# Fitting a minibinder to a charged face of a DNA repair protein

A surface rich in arginine and lysine poses an awkward chemical problem: its side chains are flexible and well hydrated, and a binder must compensate for the water it displaces. This site, on the methylated-DNA--protein-cysteine methyltransferase from Sutterellaceae, mixed such residues with polar and nonpolar ones across several helices and loops.

Target sequence: MEEKSVVTMTYQTPCGELLLGTTSGALIQADWVAGWHEATVRARLNRYLGNPVFESGTDPVLEETASQLDDYFAGKRKSFDLPLRFLGTEFQTAVWDSLRKIPFGRVTTYGEIAEAIGKPKAMRAVGIAVGENPFSIIVPCHRVVGRDGSLTGYGGGFDAKRYLLNLEGIRLPSAVQQEFRF

Starting minibinder, 70 residues: MTLAQRIKKRIQPFADNPDLADVYERFLKAVNDDEDIDDEDLRLILQTMIENLPNPKAYEVFKELFEEVQ

Modelled complex:
């Protein structure tokens, strides 16, 4: 049988709601509900999976994902061990794989990611790919900041990014934080 | 011609198309933003932008265009 369904479940966090999705025993999304790129994530899943049916439910991968997120927010877990399936281009996947290597409590820059994947001139393309990360929190795009320490855009919004960085013990300069607050 | 020049020519008919004009403007900005960018890096930007288009019609149009100008 062709796999044309995604089982979804919502997950509440202290800084927003995530939509978790699985197909064929793999997590294929963990994205902010009503986030600024929710439509682009859905469009990409539709293209790669052939317009699957999205159905509310649960399964062992969704339950394990929720359990690990519980532990992360409780301060008991610093990294995730989940069966992720990246649905994107080779370039996007390389960027997202590089994000997975950023340790808890550390930050990196878009330029450093570009260098790490062997494309040092591609910082703009990296920024676009980071912004469309399909796995919020689990693949830690919230740990990417501007070269001056600025909080750049984040799919869950500025407050969510600040919450996650604070949870991880990361403090940013006050002047930079003020710019992102408007 | 550079990739940037080929892209500028090929997207011009979309400037007044209400379904595609916003993507047209984003592509135009991307090709004008860095005059020193080489074709490979511009390809990555445009490909990544295309992969993130939410409108299926715009995706198909610009994906086909992108493949033609390579």
């Amino acid at each position: 049988m062709e796999e044309k369904s995604v089982v979804t479940m919502t997950y509440q966090t202290p800084c927003g709601e995530l939509l978790l999705g699985t197909t064929s025993g793999a997590l294929i999304q963990a994205d902010w509900v009503a986030g600024w790129h929710e439509a682009t994530v859905r469009a990409r899943l539709n293209r790669y999976l052939g317009n699957p049916v999205f159905e509310s439910g649960t399964d062992p991968v969704l339950e394990e994902t929720a359990s690990q997120l519980d532990d992360y927010f409780a301060g008991k877990r610093k990294s995730f061990d989940l069966p992720l399936r990246f649905l994107g281009t080779e370039f996007q996947t390389a960027v997202w794989d590089s994000l997975r290597k950023i340790p808890f409590g550390r930050v990196t820059t878009y330029g450093e990611i570009a260098e790490a994947i062997g494309k040092p001139k591609a910082m703009r393309a990296v920024g676009i790919a980071v912004g469309e990360n399909p796995f919020s929190i689990i693949v830690p795009c919230h740990r990417v900041v501007g070269r001056d320490g600025s909080l750049t855009g984040y799919g869950g919004g500025f407050d969510a990014k600040r919450y996650l960085l604070n949870l991880e013990g990361i403090r940013l300069p006050s002047a930079v934080q003020q710019e992102f607050r408007f | 011609m550079t990739l940037a020049q080929r892209i500028k020519k090929r997207i011009q008919p979309f400037a007044d198309n209400p379904d595609l004009a916003d993507v047209y403007e984003r592509f135009l900005k991307a090709v004008n933003d860095d005059e020193d960018i080489d074709d490979e890096d511009l390809r990555l930007i445009l490909q990544t932008m295309i992969e993130n288009l939410p409108n299926p019609k715009a995706y198909e149009v610009f994906k086909e265009l992108f493949e033609e100008v390579q």

All structures were computed, and each change in binding reflected a prediction of the variant's interface rather than a measurement. Every design was made from the baseline, the best design up to that point.

## 1. A30E, D41G, I50F and E51R

The binder's Glu51 formed a salt bridge with target Arg47 and a hydrogen bond with target Tyr48. Its Asp41 rested on target Lys121, while Ala30 and Ile50 only grazed the surface. Together the edits were expected to hurt badly, and no reliable pose emerged. Placing a positive charge beside Arg47 was a plausible cause, though not an isolated one.

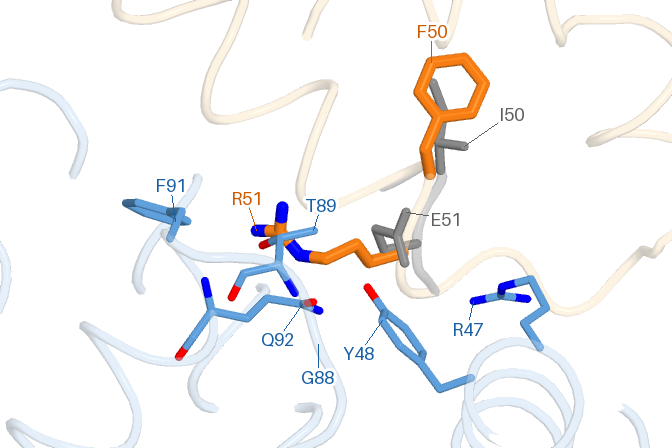
E51R and I50F laid onto the earlier pose near target Arg47, Tyr48 and Thr89, with old side chains gray, new ones orange and target residues blue. Only one of the repeated predictions is pictured each time, with dashes for its possible hydrogen bonds; the text goes by what most predictions agree on, which may be fewer bonds.

## 2. L44V

Leu44, on the binder's third helix, lay against target Phe91 and Lys119. Shortening it was expected to hurt. Valine kept Phe91 but lost Lys119, and the binder's Lys29 came close to the like-charged target Arg124. Leucine's extra reach probably filled this spot better.

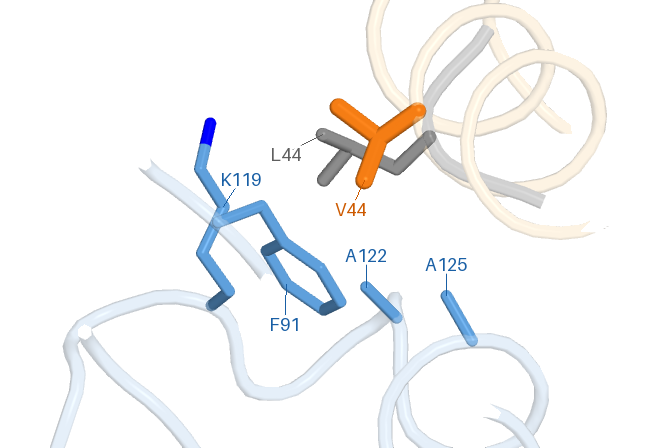
L44V beside target Phe91 and Lys119.

## 3. D41E

On the same helix, Asp41 touched only target Lys121. Lengthening it by one methylene was expected to help, and this design became the baseline.

Glu41 added packing against target Ala122 and Arg124, a salt bridge to Arg124, and hydrogen bonds to the backbone of Met123, Arg124 and Ala125. Those three residues began a target helix, where exposed amide groups typically welcome a negative charge. The longer side chain apparently let the carboxylate cap that helix.

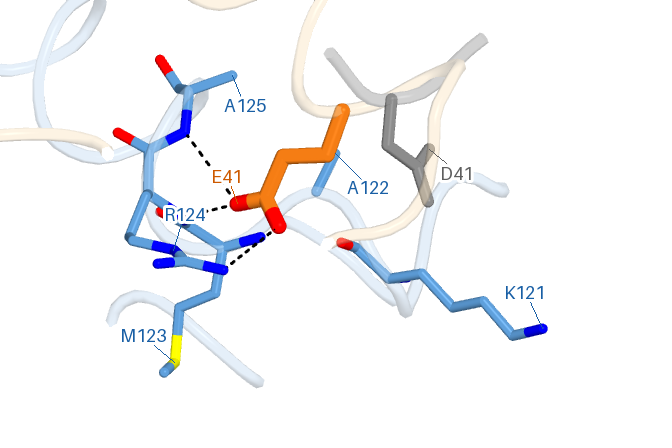
D41E with the target stretch from Lys121 to Ala125.

## 4. A30V

In the new baseline, Ala30 on the binder's second helix touched the target's last residue, Phe182. Valine here was expected to hurt. It merely brushed target Arg124, while the binder's Val31 and Asp34 lost contacts with that arginine and its Asp38 left target Lys121. The added bulk may have displaced the neighboring loop.

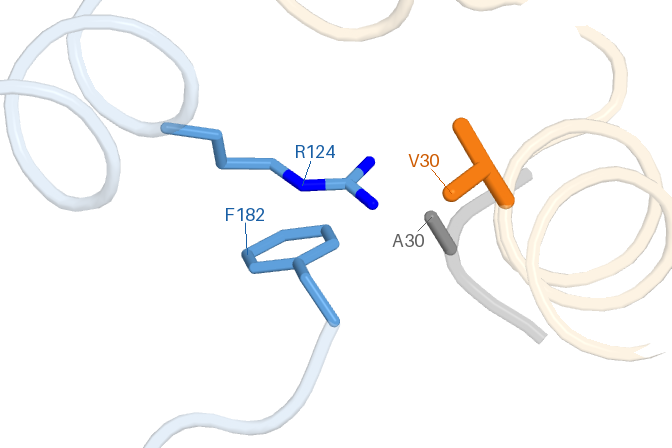
A30V near target Arg124 and Phe182, with the old binder laid onto the new pose.

## 5. E41F, E51N and N52S

These edits replaced the capping Glu41 along with Glu51 and Asn52, which hydrogen-bonded to target Tyr48 and Arg44 respectively. The combination was expected to hurt severely. Phe41 still lay on target Lys121 and Ala122 but lost the backbone bonds and salt bridge, the likeliest source of damage. Asn51 bonded to target Gln92, and Ser52 touched target Glu132.

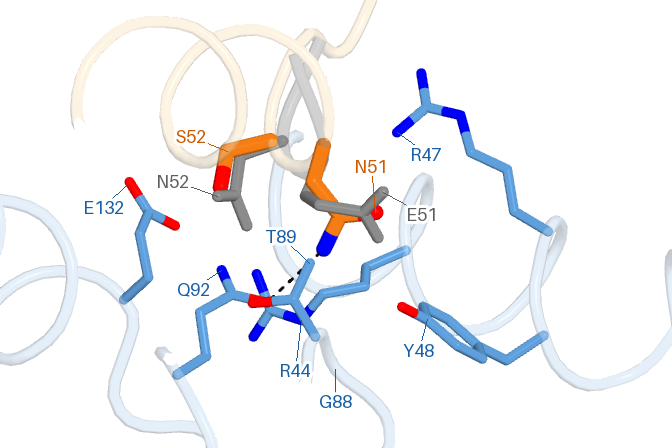
E51N and N52S among target Arg44, Tyr48, Gln92 and Glu132.

## 6. I37Y, Q47Y and E51Q

The binder's loop residue Ile37 leaned on target Arg124, while its Gln47 and Glu51 both met target Thr89. The edits were expected to do considerable harm, and the binder could not be placed with confidence. Two new aromatic rings might have crowded the interface, but there were no dependable contacts to show it.

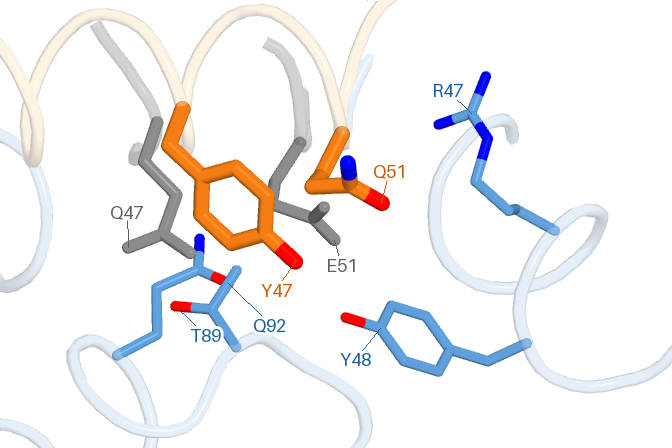
E51Q and Q47Y near target Arg47, Tyr48, Thr89 and Gln92.

## 7. E40F, E41S, L44F and Y59L

Besides the Glu41 cap, this design changed Glu40, paired with target Lys119; Leu44, against target Phe91; and Tyr59, which reached target Arg47 from the fourth helix. It was expected to hurt greatly. No convincing complex was predicted, perhaps because two acids facing a basic patch had disappeared at once.

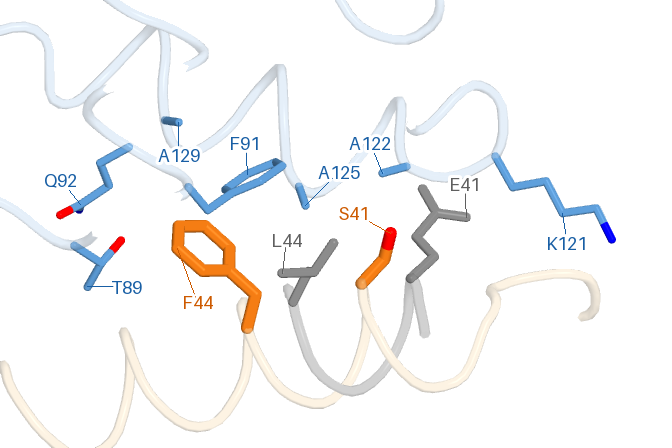
L44F and E41S near target Phe91, Lys121, Ala122 and Ala125.

## 8. V31A, E51V, L53K and Y59W

The binder's Val31 made a backbone hydrogen bond to target Arg124, and its Glu51, Leu53 and Tyr59 gathered around target Arg47. Changing all four was expected to hurt badly, leaving the pose uncertain. Valine could not have kept the side-chain bond to target Tyr48, and lysine may have repelled Arg47, but the effects could not be separated.

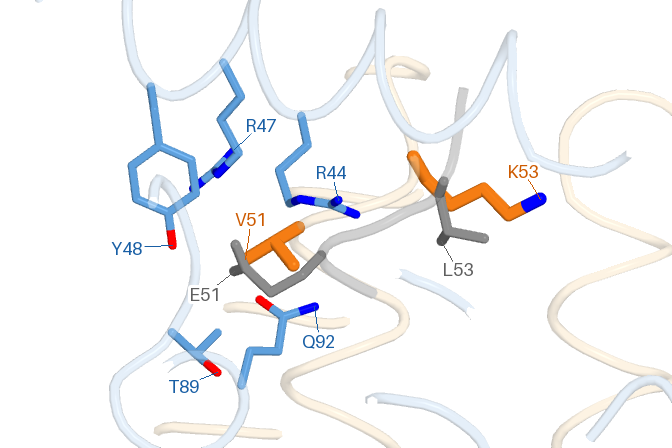
E51V and L53K near target Arg44, Arg47 and Tyr48.

## 9. E25N, I50V, E51N and N52S

The binder's Glu25 had no consistent partner, and its Ile50 skimmed target Arg47. Glu51 and Asn52 still held their bonds to target Tyr48 and Arg44. This set was expected to help, and all four edits entered the baseline.

Asn51 hydrogen-bonded to both Tyr48 and Gln92 of the target, while Ser52 preserved the Arg44 bond. A short amide, able to donate and accept, plausibly suited this polar spot, although no single edit could be credited. The same pair had appeared in design 5, which strengthened the suspicion against E41F there.

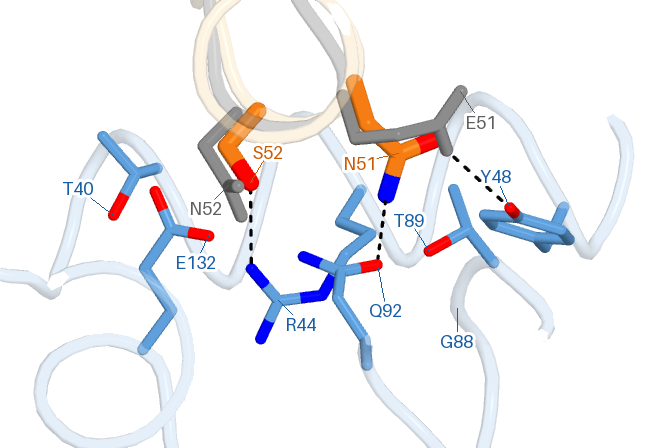
E51N and N52S with target Thr40, Arg44, Tyr48 and Gln92.

## 10. R26A, D36E and E41D

The binder's Arg26 hardly reached target Glu132 and its Asp36 had no stable contact, whereas Glu41 capped the target helix. The edits were expected to hurt substantially. Asp41 retained backbone bonds to target Arg124 and Ala125 but lost the Met123 bond and the salt bridge. The binder's Val31 and Asp34 also lost their bonds to Arg124, suggesting that this network depended on glutamate's reach.

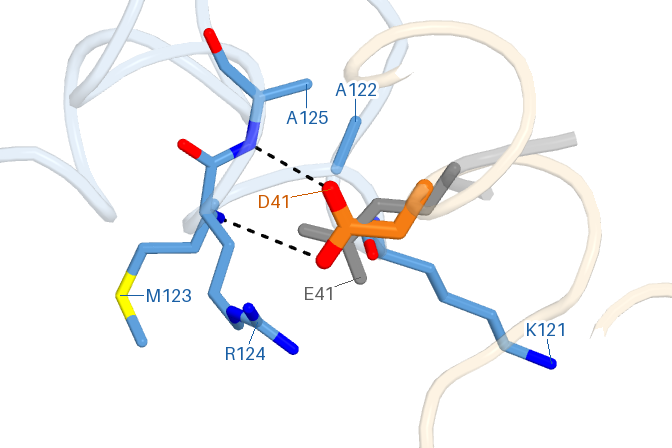
E41D beside target Met123, Arg124 and Ala125.

## 11. D34E, E40K and E41D

All three binder acids formed salt bridges, Asp34 and Glu41 with target Arg124 and Glu40 with target Lys119. Heavy damage to binding was expected from replacing them. Glu34 and Asp41 made only glancing contacts, and Lys40 faced a like charge in Lys119. Repulsion probably compounded the effect of shortening the cap.

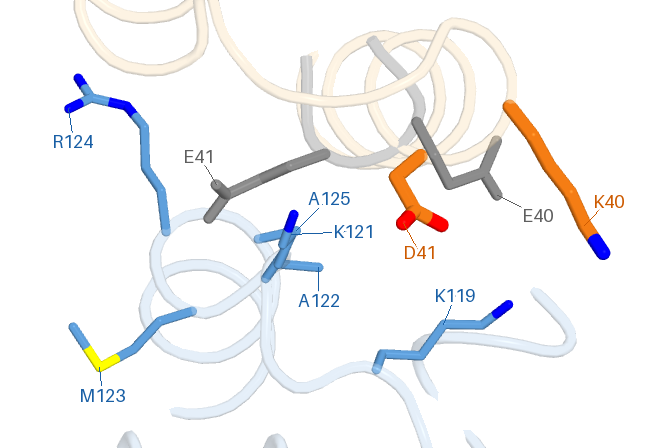
E41D and E40K near target Lys119, Lys121 and Arg124.

## 12. S52R

At the end of the binder's third helix, Ser52 touched target Thr40 and hydrogen-bonded to target Arg44. This edit alone was expected to hurt sharply. Arg52 gained a salt bridge to target Glu132 but gave up the Arg44 bond. The binder's Thr48 also left target Ala129, and its Val31 lost the bond to target Arg124. The long side chain seemingly disturbed the seating of the helix by more than one ion pair could repay.

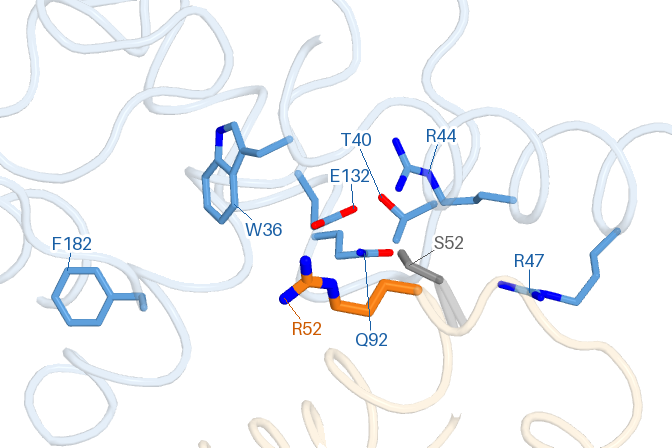
S52R among target Thr40, Arg44 and Glu132.

## 13. Y59Q

The binder's Tyr59 lay against target Arg47. Glutamine in its place was expected to hurt a great deal. It scarcely reached the arginine, and the binder's Thr48 again lost target Ala129. An aromatic ring offers arginine a broad surface, which a flexible amide probably could not replace.

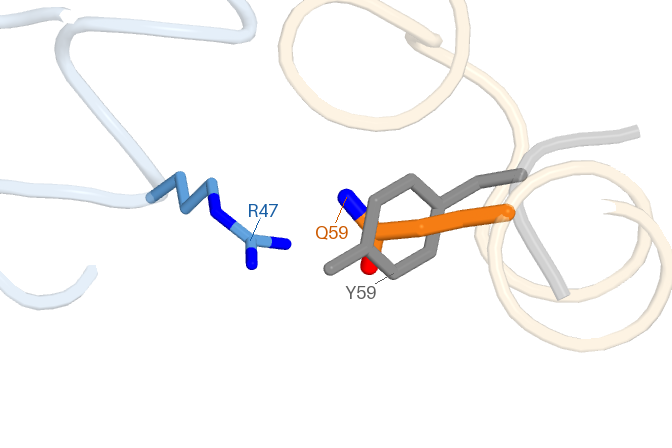
Y59Q beside target Arg47.

## 14. A15K, Q47E and P54A

Ala15, on the binder's first helix, had no lasting target contact. Gln47 touched target Thr89, and the loop residue Pro54 sat on target Ala39. The edits were expected to help and were carried into the baseline.

Ala54 touched both Ala39 and Thr40 of the target, Glu47 stayed on Thr89, and Lys15 found no partner. The binder's Ser52 traded target Thr40 and Arg44 for Glu132. A less constrained loop may have settled better, but these modest shifts did not clearly explain the gain.

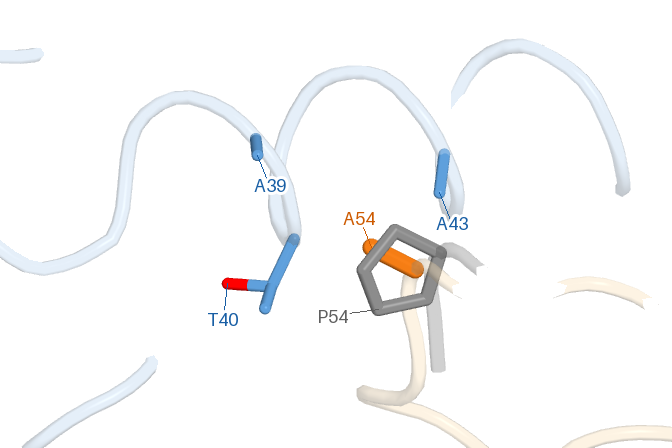
P54A against target Ala39, Thr40 and Ala43.

## 15. D34L, E41D, A54L and Y59F

The binder's Asp34 and Glu41 both paired with target Arg124, its Ala54 met target Ala39 and Thr40, and its Tyr59 lay on target Arg47. Altering them was expected to hurt severely. Both salt bridges vanished, Leu54 shifted to target Ala43, and the binder's Thr48 came off target Ile128 and Ala129. Phe59 kept its contact, so the weakened hold on Arg124 seemed a likelier cause than the missing hydroxyl.

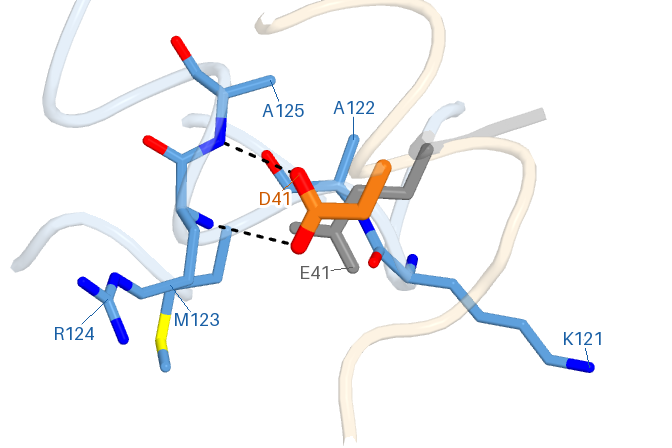
E41D with target Lys121 through Ala125.

## 16. E41Y, E47L, N51T and A54P

Here the binder's Glu41 supplied the cap, and its Asn51 bonded to target Tyr48 and Gln92. Glu47 rested on target Thr89, and Ala54 on target Ala39 and Thr40. The replacements were expected to hurt greatly. Leu47 and Pro54 kept those contacts, but Tyr41 made no polar ones, and Thr51 retained only its backbone bond to target Arg47. Losing both polar anchors probably accounted for much of the harm.

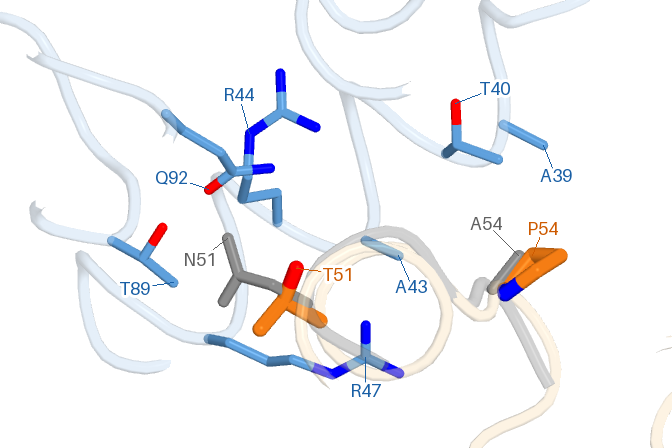
N51T and A54P near target Ala39, Thr40, Arg47 and Gln92.

## The resulting binder

Design 14 was the best overall, carrying A15K, E25N, D41E, Q47E, I50V, E51N, N52S and P54A. Together these edits were expected to help greatly relative to the start, and the interface was predicted with confidence.

Final sequence: MTLAQRIKKRIQPFKDNPDLADVYNRFLKAVNDDEDIDDEELRLILETMVNSLANPKAYEVFKELFEEVQ

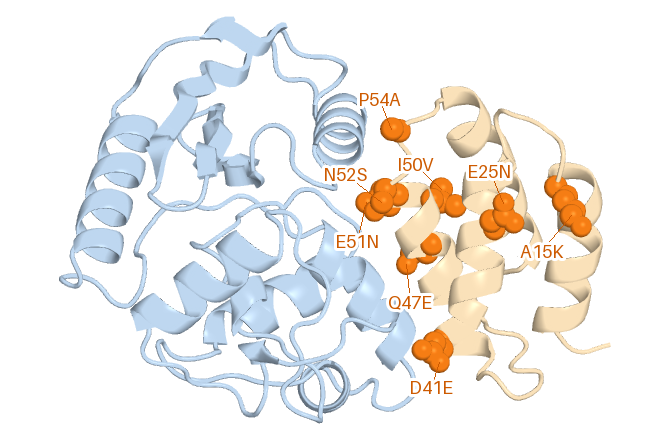
The final complex, with the target pale blue, the binder pale orange and side chains that differ from the start as orange spheres.

## What this target wanted

The predictions most clearly favored glutamate at binder position 41, long enough to reach both the backbone at the start of the target helix and the Arg124 side chain. Acids at binder positions 34 and 40 complemented target Arg124 and Lys119, although neither was tested alone.

In the middle of the interface, leucine was preferred to valine at binder position 44, against target Phe91. The binder's unedited Ile45, Thr48 and Met49 covered the patch around target Ile128. Farther along, the favored binder had an aromatic ring at 59 against target Arg47, asparagine at 51 linking target Tyr48 and Gln92, and small residues at 52 and 54. The gains involving those last three positions came only in combinations.

The predictions disfavored valine at binder position 30, arginine at 52 and glutamine at 59. They also went against every combination that removed Glu41 or set a new positive charge beside target Lys119 or Arg47. On this surface they favored side chains whose length, as well as charge, matched the space available.